# Reshaping a nanobody against a BMC domain-containing protein

Our target is a BMC domain-containing protein from a Myxococcales bacterium.

Target sequence: MAEDAPALAALEIGSIARGVSVVDALVKRAEVRLLRSDPVSPGKLLLVFVGGEAEVFESLAAAEEVAGTELLDRLLLPFVHREVVAALDGVDRPPVNDALGILEMKTATATILAADAALKMAEVHLVALHLARGIGGKGYIVFTGTHDSVEASLEAGDAAVAPELRAGYELIARPHPDLDWALGRL

Starting nanobody, numbered sequentially along its chain: QVQLVESGGGLVQAGGSLRLSCTASGRSPNYVGVAWFRQAPGKERDRVSAITWSRGTTWYHDSVKGRFTISRDNAKNTVYLQMNSLKPEDTAVYYCAAMVTSGGVIITFNGYWGQGTQVTVSS

Computed backbone of the complex, before any changes:
């Protein structure tokens, strides 16, 4: 039997004050678990939460209603890849091996979408998932795997996001061992 | 919604070959890629191979590298899995799935599973 894949929702709210009201509404509507409630540049609140599909749908509906005109973006992934959730829970990064992929997006929600697509396309593992903090509202992911896996996953992650939200990507074949120290500082 | 229909399975002796087809019907979505999965009795569904839509980059699980080849025919809206040098361990129901974008920028890679196509490899 397959394990239950969690649902994930994310929102970017243009007002911190309204965003707090959005958080209150979504946690009251259904049983969900918050992974992020972060003020990020440029002056928005990033909310990310997970749970069962029905619960996430209900809480997202409540969140959208309260956010109203302050809703900047939303994302719903009914079957999010478990490594996305693990990265947001602060699980340590795996060692870098055969190849490295770096994928960058202009928003946090686009970054989460790209991560999910990349992880689902081929056998790669998430090394880092950075959402908006300290980088002007952008996000990036770092993942590792065999060269072919990384190549397919980079293409999929980039293609999953609307062209105007893409910020580029890089593939590093056989990364030098000293690169691992630099990646630890990301 | 995109509907994917798998075909081409059957019973074959070890060392034999089969070619699976995955044909899309319905609306023409913006594909990100298509993948083949398989599920043996009592086991989880595993990725077997994938092909990206924009550049046609292919990926293969180590257990099938060198034996299986994924390809696509855009004119027929069909993705193929050529399976050579089949082993009893390849026995499974094979599924194809598409990763698509829709107007809402929602990715559904494993949101719909068809009936699949049974591949049985005997000694």
């Amino acid at each position: 039997m397959a394990e239950d894949a969690p649902a994930l929702a994310a929102l970017e709210i243009g007002s911190i004050a309204r965003g707090v009201s959005v958080v209150d509404a979504l946690v009251k509507r259904a049983e969900v678990r918050l992974l992020r409630s972060d003020p990020v540049s440029p002056g928005k609140l990033l909310l990310v939460f997970v749970g069962g599909e029905a619960e996430v749908f209900e809480s997202l509906a409540a969140a959208e209603e309260v956010a109203g005109t302050e809703l900047l973006d939303r994302l719903l992934l009914p079957f999010v890849h478990r490594e996305v959730v693990a990265a947001l829970d602060g699980v340590d990064r795996p060692p870098v091996n055969d190849a490295l992929g770096i994928l960058e997006m202009k928003t946090a929600t686009a970054t989460i979408l790209a991560a999910d697509a990349a992880l689902k396309m081929a056998e790669v593992h998430l090394v880092a998932l950075h959402l908006a903090r300290g980088i002007g509202g952008k996000g990036y992911i770092v993942f590792t795997g065999t060269h072919d896996s990384v190549e397919a996953s980079l293409e999929a992650g980039d293609a999953a996001v609307a062209p105007e939200l893409r910020a580029g990507y890089e593939l590093i074949a056989r990364p030098h061992p000293d690169l691992d120290w630099a990646l630890g500082r990301l | 919604q995109v509907q994917l229909v798998e075909s081409g399975g059957g019973l074959v002796q070890a060392g034999g070959s089969l070619r699976l087809s995955c044909t899309a019907s319905g609306r023409s979505p913006n594909y990100v890629g298509v993948a083949w999965f398989r599920q043996a009795p009592g086991k989880e569904r595993d990725r077997v191979s994938a092909i990206t839509w924009s550049r046609g980059t292919t990926w293969y699980h180590d257990s099938v590298k060198g034996r299986f080849t994924i390809s696509r025919d855009n004119a027929k809206n069909t993705v193929y899995l050529q399976m050579n040098s089949l082993k009893p361990e390849d026995t499974a129901v094979y599924y194809c799935a598409a990763m698509v974008t829709s107007g809402g920028v929602i990715i559904t890679f494993n949101g719909y599973w068809g009936q699949g196509t049974q591949v049985t490899v005997s000694s």

Everything here is computed rather than measured, with binding judged from the interfaces of predicted complexes.

## Trial 1: G33N, T57L, T58K, I106R

Let's begin with mutations in all three binding loops, the CDRs. In CDR2, Thr57 lies against target Glu151 and Ala152 and hydrogen-bonds to Glu155. The binder's Gly33, Thr58 and Ile106 only graze target Met121, Asp148 and Leu76, respectively.

Predicted binding is far weaker, and the starting design remains our parent sequence. No reliable pose emerges, so we cannot trace the damage to a contact.

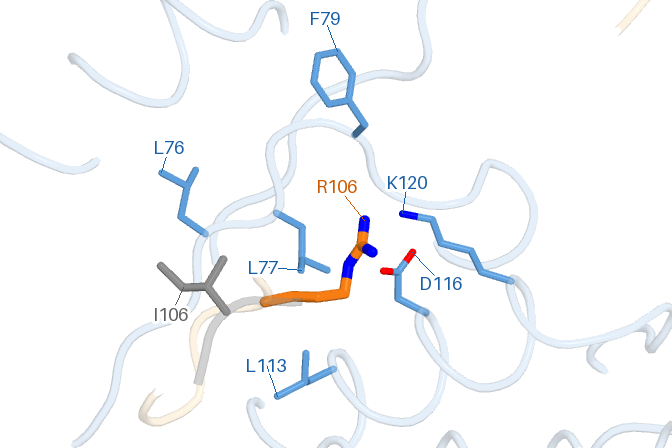
I106R near target Leu76, Leu113 and Asp116, with the old side chain gray, the new one orange and target residues blue. The close-ups each come from a single predicted structure, whose polar contacts are dashed; only those that persist from model to model count as bonds in the text.

## Trial 2: M99G, I107G, F109S, N110F

Now we work within CDR3. Met99 rests on target Ala117, Lys120 and Met121, and the binder's Phe109 leans on that same lysine. Asn110 brushes the target, while Ile107 has no lasting partner.

This variant underperforms in silico. The binder shifts, with Ser109 hydrogen-bonding to target Asp116 and Phe110 covering target Lys120 and Met121. Gly99 holds nothing, so the new contacts probably fail to repay the lost methionine packing.

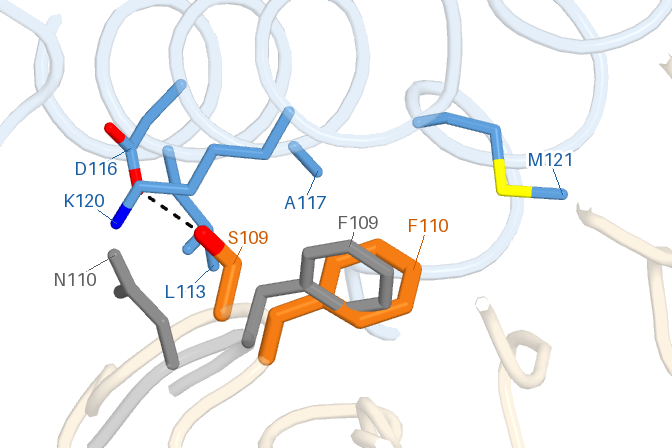
F109S and N110F near target Asp116, Lys120 and Met121, with the old binder laid onto the new pose.

## Trial 3: A50Y, V105N, F109L

Ala50 in CDR2 just reaches target Met121. In CDR3, Val105 makes no steady contact, and Phe109 sits on target Lys120.

We get a far poorer predicted binder, with no dependable placement. Tyrosine may be too bulky for position 50, although the other mutations could contribute.

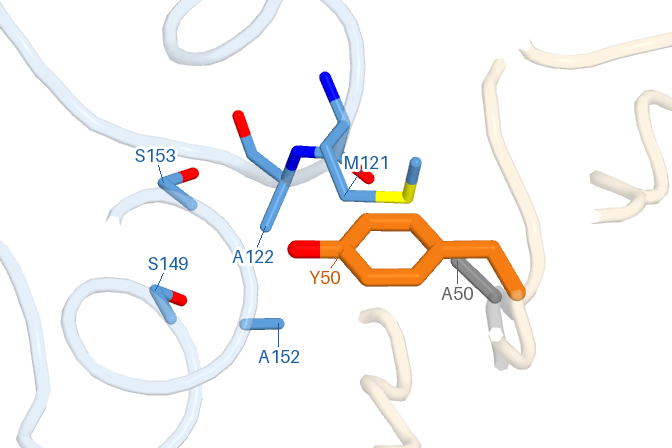
A50Y near target Met121, Ala122 and Ala152, with the variant laid onto the parent's pose.

## Trial 4: A50S, S54R, I107G, F109W

In CDR2, Ala50 skims target Met121 and Ser54 hydrogen-bonds to target Glu155. In CDR3, Ile107 is unengaged and Phe109 meets target Lys120.

The variant outperforms the parent sequence in silico and takes its place. Ser50 packs against target Met121 and hydrogen-bonds to its backbone, Trp109 keeps the lysine contact, and Ser102 gains a backbone bond to target Ala160. A small hydroxyl plausibly suits position 50, though it isn't tested alone. Notice that Arg54 comes along despite sitting near the like charge of target Arg166.

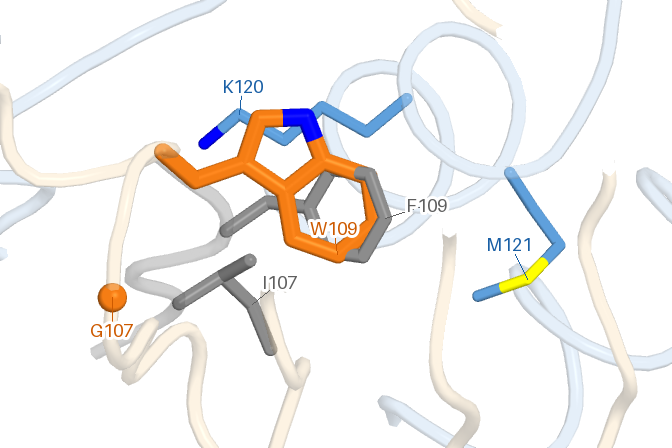
F109W and I107G with target Lys120 and Met121, the old binder superimposed on the new pose.

## Trial 5: V32R, V34W, T52M, G103Y

Val32 in CDR1 covers target Ala156, Ala159 and Ala160. Thr52 in CDR2 touches target Ala152 and hydrogen-bonds to Glu155. The binder's Val34 and Gly103 make only glancing contacts.

Predicted binding is much weaker, and the complex has no trustworthy arrangement. Every replacement is larger, so crowding against the target's alanine-rich helix is a reasonable guess.

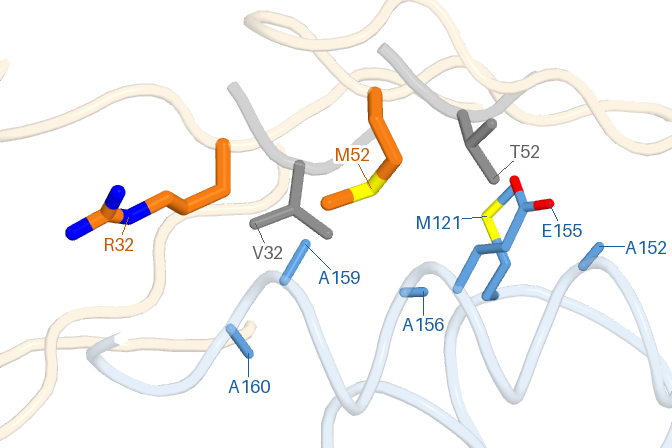
T52M and V32R beside target Ala152, Glu155, Ala156 and Ala160.

## Trial 6: V32I, S50A, N110L

Here the binder's Val32, on that alanine patch, grows by one carbon. Ser50 gives up the hydroxyl that bonds to target Met121, and Asn110, against target Phe79, becomes hydrophobic.

The result is a poorer predicted binder. Ile32 keeps the same partners in a shifted pose, but the hydrogen bonds from binder positions 50 and 102 disappear, and Leu110 finds no stable contact. Those losses together probably explain the decline.

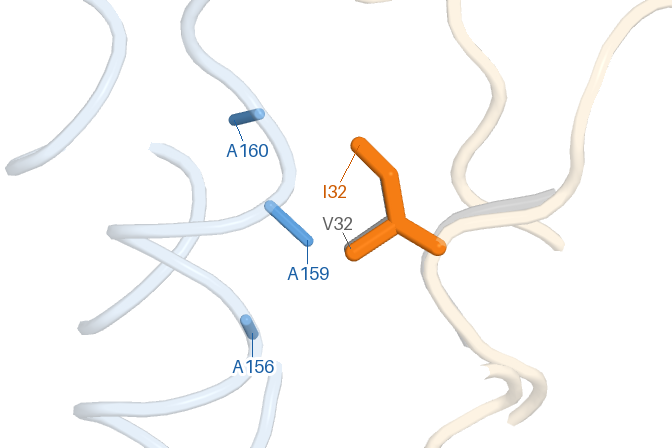
V32I beside target Ala156, Ala159 and Ala160.

## Trial 7: R54K, W59L, M99W, N110Y

Consider Trp59 in CDR2, which lies across target Ala122, Glu123 and Ser149, hydrogen-bonding to the serine. Met99 sits on the target helix carrying Lys120, Asn110 touches target Phe79, and Arg54 is near target Arg166.

This combination underperforms badly in silico and yields no credible pose. Shrinking one well-packed side chain while enlarging another may spoil the fit.

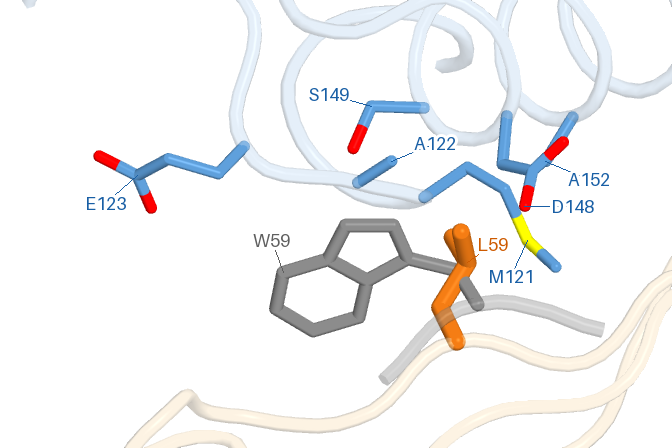
W59L among target Ala122, Glu123 and Ser149.

## Trial 8: G33I, R55G, M99D, W109G

Gly33 in CDR1 grazes target Met121, while Arg55 in CDR2 holds target Glu155 through packing and a backbone hydrogen bond. The binder's Met99 and Trp109 both press on target Lys120.

Predicted binding weakens. In a shifted pose, Ile33 covers target Ala117, Lys120 and Met121, but the new glycines contribute little contact. Asp99 forms a salt bridge with target Lys120, yet also approaches target Asp116. Lost packing and charge repulsion may outweigh the gains.

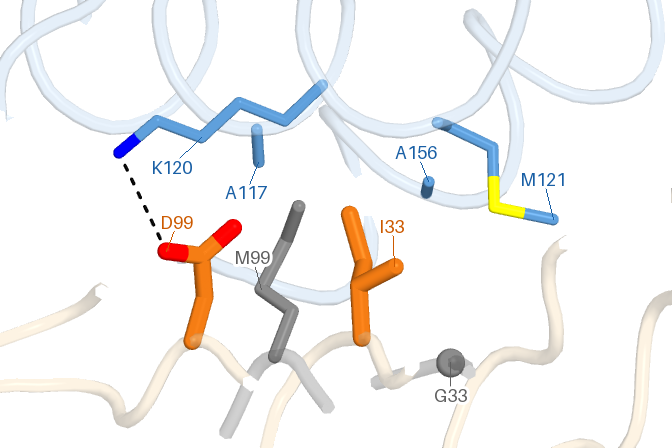
M99D and G33I near target Ala117, Lys120 and Met121.

## Trial 9: S50Y, G56Y, T57Q, G111S

Back in CDR2, Ser50 bonds to the backbone of target Met121, and Thr57 to target Glu155. The binder's Gly56 and Gly111 lightly touch target Glu155 and Phe79, respectively.

This is a much poorer predicted binder, with no convincing pose. Tyrosine at 50 again accompanies a collapse, which suggests limited room there without proving it.

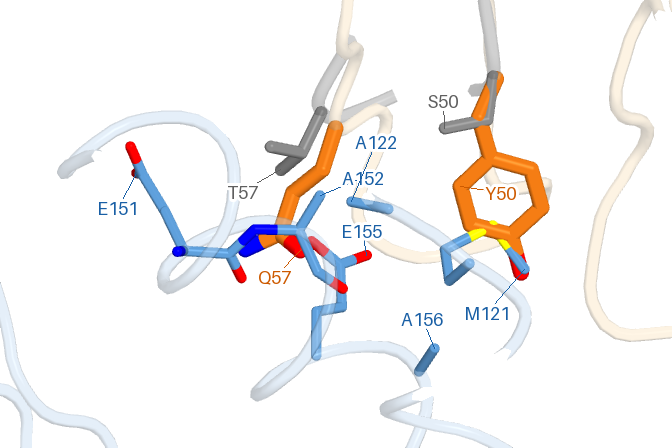
S50Y and T57Q near target Met121, Glu151 and Glu155, with the variant placed in the parent's pose.

## Trial 10: T57K, S102G, W109L

Thr57 faces two acidic target residues, Glu151 and Glu155. In CDR3, Ser102 shares a backbone bond with target Ala160, and Trp109 rests on target Lys120.

Predicted binding is far weaker. Lys57 does form a salt bridge with target Glu151, and Gly102 keeps its bond. But the binder moves: Leu109 lands on target Leu76 and Pro78, and Thr52 loses its packing on target Ala152 and its bond to Glu155. The new charge pairing apparently cannot offset that rearrangement.

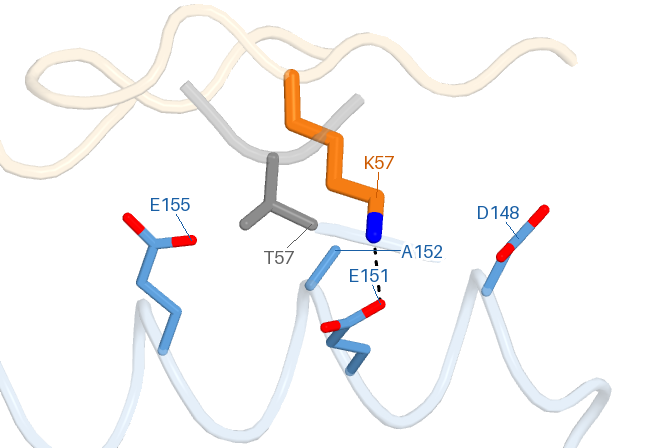
T57K beside target Asp148, Glu151 and Glu155.

## Trial 11: G33L, R55K, T57A, T101N

The binder's Arg55 and Thr57 both hydrogen-bond to target Glu155. Gly33 scarcely reaches target Met121, and Thr101 in CDR3 skims target Ala159 and Ala160.

Predicted binding is stronger, and this becomes the parent sequence. As the pose adjusts, Leu33 settles on target Ala117 and Met121. Lys55 forms a salt bridge with target Glu155, against which Ala57 also packs, while Asn101 has no steady partner. Added hydrophobic contact and charge pairing plausibly outweigh the lost hydrogen bonds, including Thr52's to that glutamate.

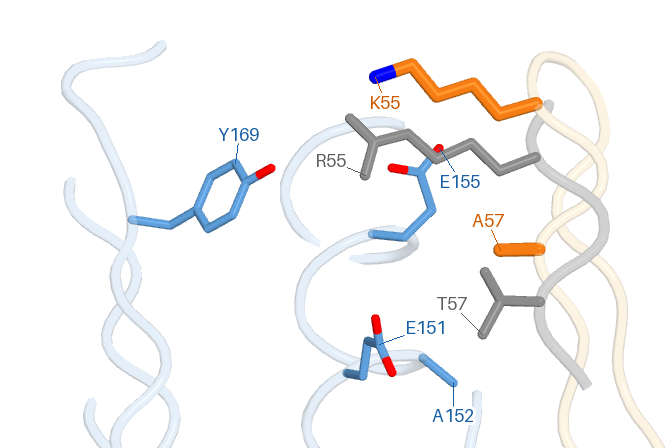
T57A and R55K near target Glu151, Glu155 and Tyr169.

## Trial 12: V32L, L33M, S50D, I106H

In this parent, Val32 touches target Ala160, Leu33 and Ser50 share target Met121, and Ile106 lies against target Leu113.

The variant underperforms severely in silico and cannot be placed with confidence. One suspect is Asp50, since burying a charge beside a methionine is usually costly.

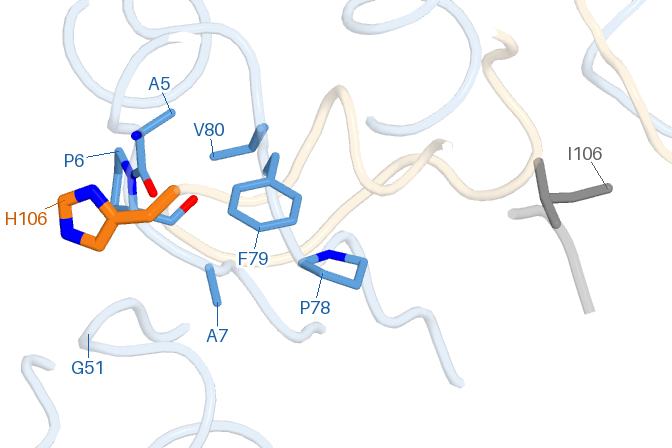
I106H near target Pro78, Phe79 and Val80, with the variant laid onto the parent's pose.

## Trial 13: L33K, T52A, N110D, G111Q

Leu33 covers target Ala117 and Met121, and Thr52 fits against target Met121, Glu155 and Ala156. In CDR3, Asn110 contacts target Phe79, which Gly111 only brushes.

We obtain a far poorer predicted binder, without a settled pose. Placing charges against hydrophobic surfaces while trimming Thr52 may be responsible.

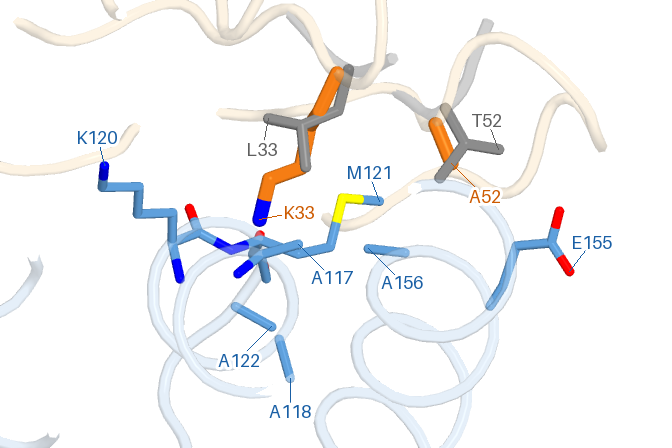
L33K and T52A near target Ala117, Met121 and Ala156, with the variant placed in the parent's pose.

## Trial 14: S50N, T52M, W59K, W109E

The binder's Ser50 and Thr52 both meet target Met121. Trp59 spans target Ala122, Glu123, Ser149 and Ala152, and Trp109 leans on target Lys120.

Predicted binding is much weaker, and no reliable complex appears. Each new charge looks complementary to a target neighbor, but probably cannot replace a tryptophan's broad packing surface. The larger residues at 50 and 52 may also crowd the interface.

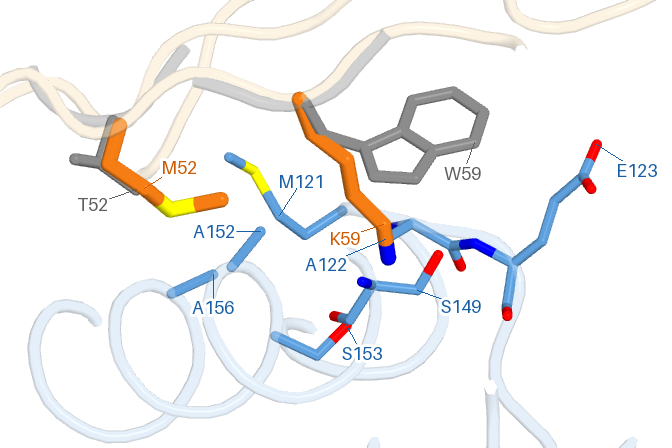
W59K and T52M near target Met121, Glu123 and Ser149, with the variant superimposed on the parent's pose.

## Trial 15: V32D, L33I, I106L

Two mutations here merely change side-chain branching: Leu33 sits on target Ala117 and Met121, and Ile106 on target Leu113. The other puts a charge where Val32 meets target Ala160.

In silico, the variant underperforms by a wide margin. Asp32 and Ile33 retain those partners, but the pose shifts, Leu106 moves to target Asp73, Thr109, Ala110 and Leu165, and the binder's Trp109 leaves target Lys120. Aspartate on a nonpolar patch may be costly, though the contacts don't clearly explain so large a drop.

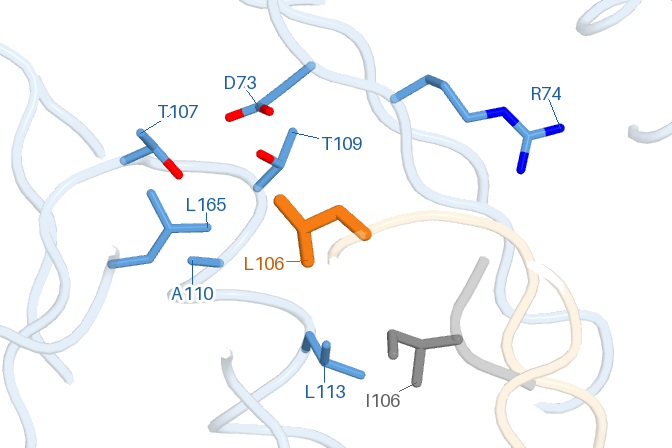
I106L near target Asp73, Thr109, Leu113 and Leu165, with the old binder laid onto the new pose.

## Trial 16: L33G, S50R, W59I, T108L

The binder's Leu33, Ser50 and Trp59 gather around target Met121 and Ala122. Thr108 in CDR3 grazes target Pro78, Phe79 and Lys120.

This is a far poorer predicted binder. The pose changes, although Arg50 preserves the backbone bond to target Met121 and Leu108 reaches target Ala2 and Lys120. Gly33 gives up most of its contact, and Ile59 cannot hydrogen-bond to target Ser149. Thinner packing at both positions is a likely contributor.

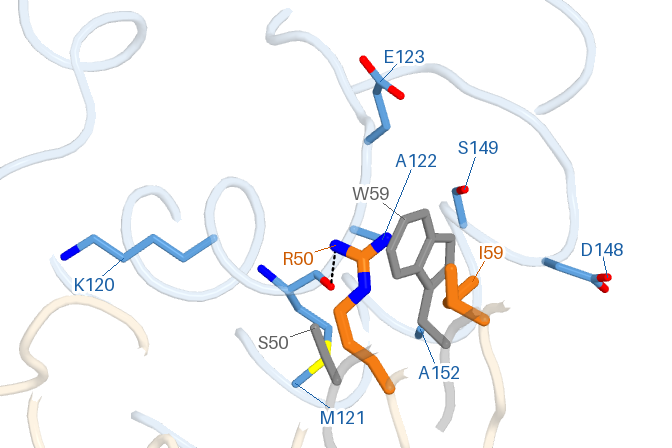
W59I and S50R beside target Met121, Ala122 and Ser149.

## Trial 17: I106T, N110Y, G111F

These mutations all fall in CDR3. Ile106 rests on target Leu113, while Asn110 and, faintly, Gly111 touch target Phe79.

The variant outperforms the parent sequence in silico and is carried forward. In a shifted pose, Tyr110 lies on target Pro78, and Phe111 on target Phe79 and Lys120, a lysine that Trp109 releases. The Thr106 backbone and Thr108 hydrogen-bond to target Arg74, and Gly107 pairs backbones with target Leu76. Aromatic packing and strand pairing may reinforce each other. Remember that N110Y also appears in trial 7, so its company seems to matter.

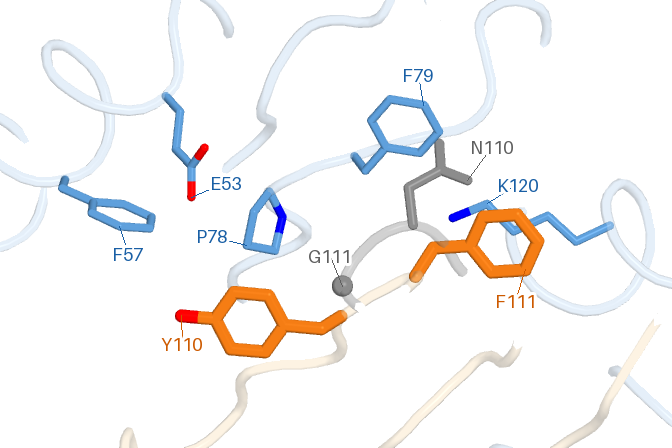
N110Y and G111F near target Pro78, Phe79 and Lys120, with the old binder laid onto the new pose.

## What this target wants from a binder

Trial 17 gives our best design, a far better predicted binder than the start, with a confidently modelled interface. It combines the mutations of trials 4, 11 and 17.

Final sequence: QVQLVESGGGLVQAGGSLRLSCTASGRSPNYVLVAWFRQAPGKERDRVSSITWRKGATWYHDSVKGRFTISRDNAKNTVYLQMNSLKPEDTAVYYCAAMVNSGGVTGTWYFYWGQGTQVTVSS

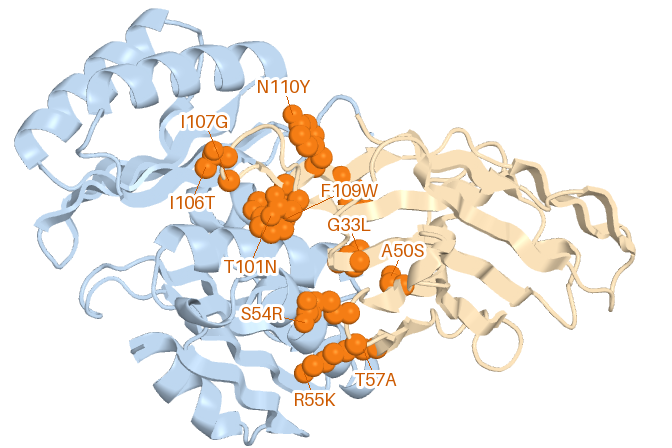
The whole final complex, with the target pale blue, the binder pale orange and side chains that differ from the start as orange spheres.

So what do we take away? Mutations always come in groups here, so each preference is an inference. The predictions favor hydrophobic cover around target Ala117 and Met121, supplied by the binder's Leu33 and Met99, with a small hydrogen-bonding serine at 50. They favor keeping Trp59, which offers both a broad ring and a bond to target Ser149. Along the target helix bearing Glu155, they favor the binder's compact Val32, Thr52 and Ala57, with Lys55 beside the glutamate.

In CDR3, they favor aromatic residues at 109 to 111, covering target Leu75, Leu113, Pro78, Phe79 and Lys120. The backbones of the binder's Gly107 and Trp109 pair with target Leu76, while Thr106 and Thr108 bond to target Arg74.

The predictions argue against bulk at binder positions 50, 52 and 57, charges at 32, 33 and 99, and losing the rings at 59 and 109. Across these models, a new salt bridge is a poor trade for established packing.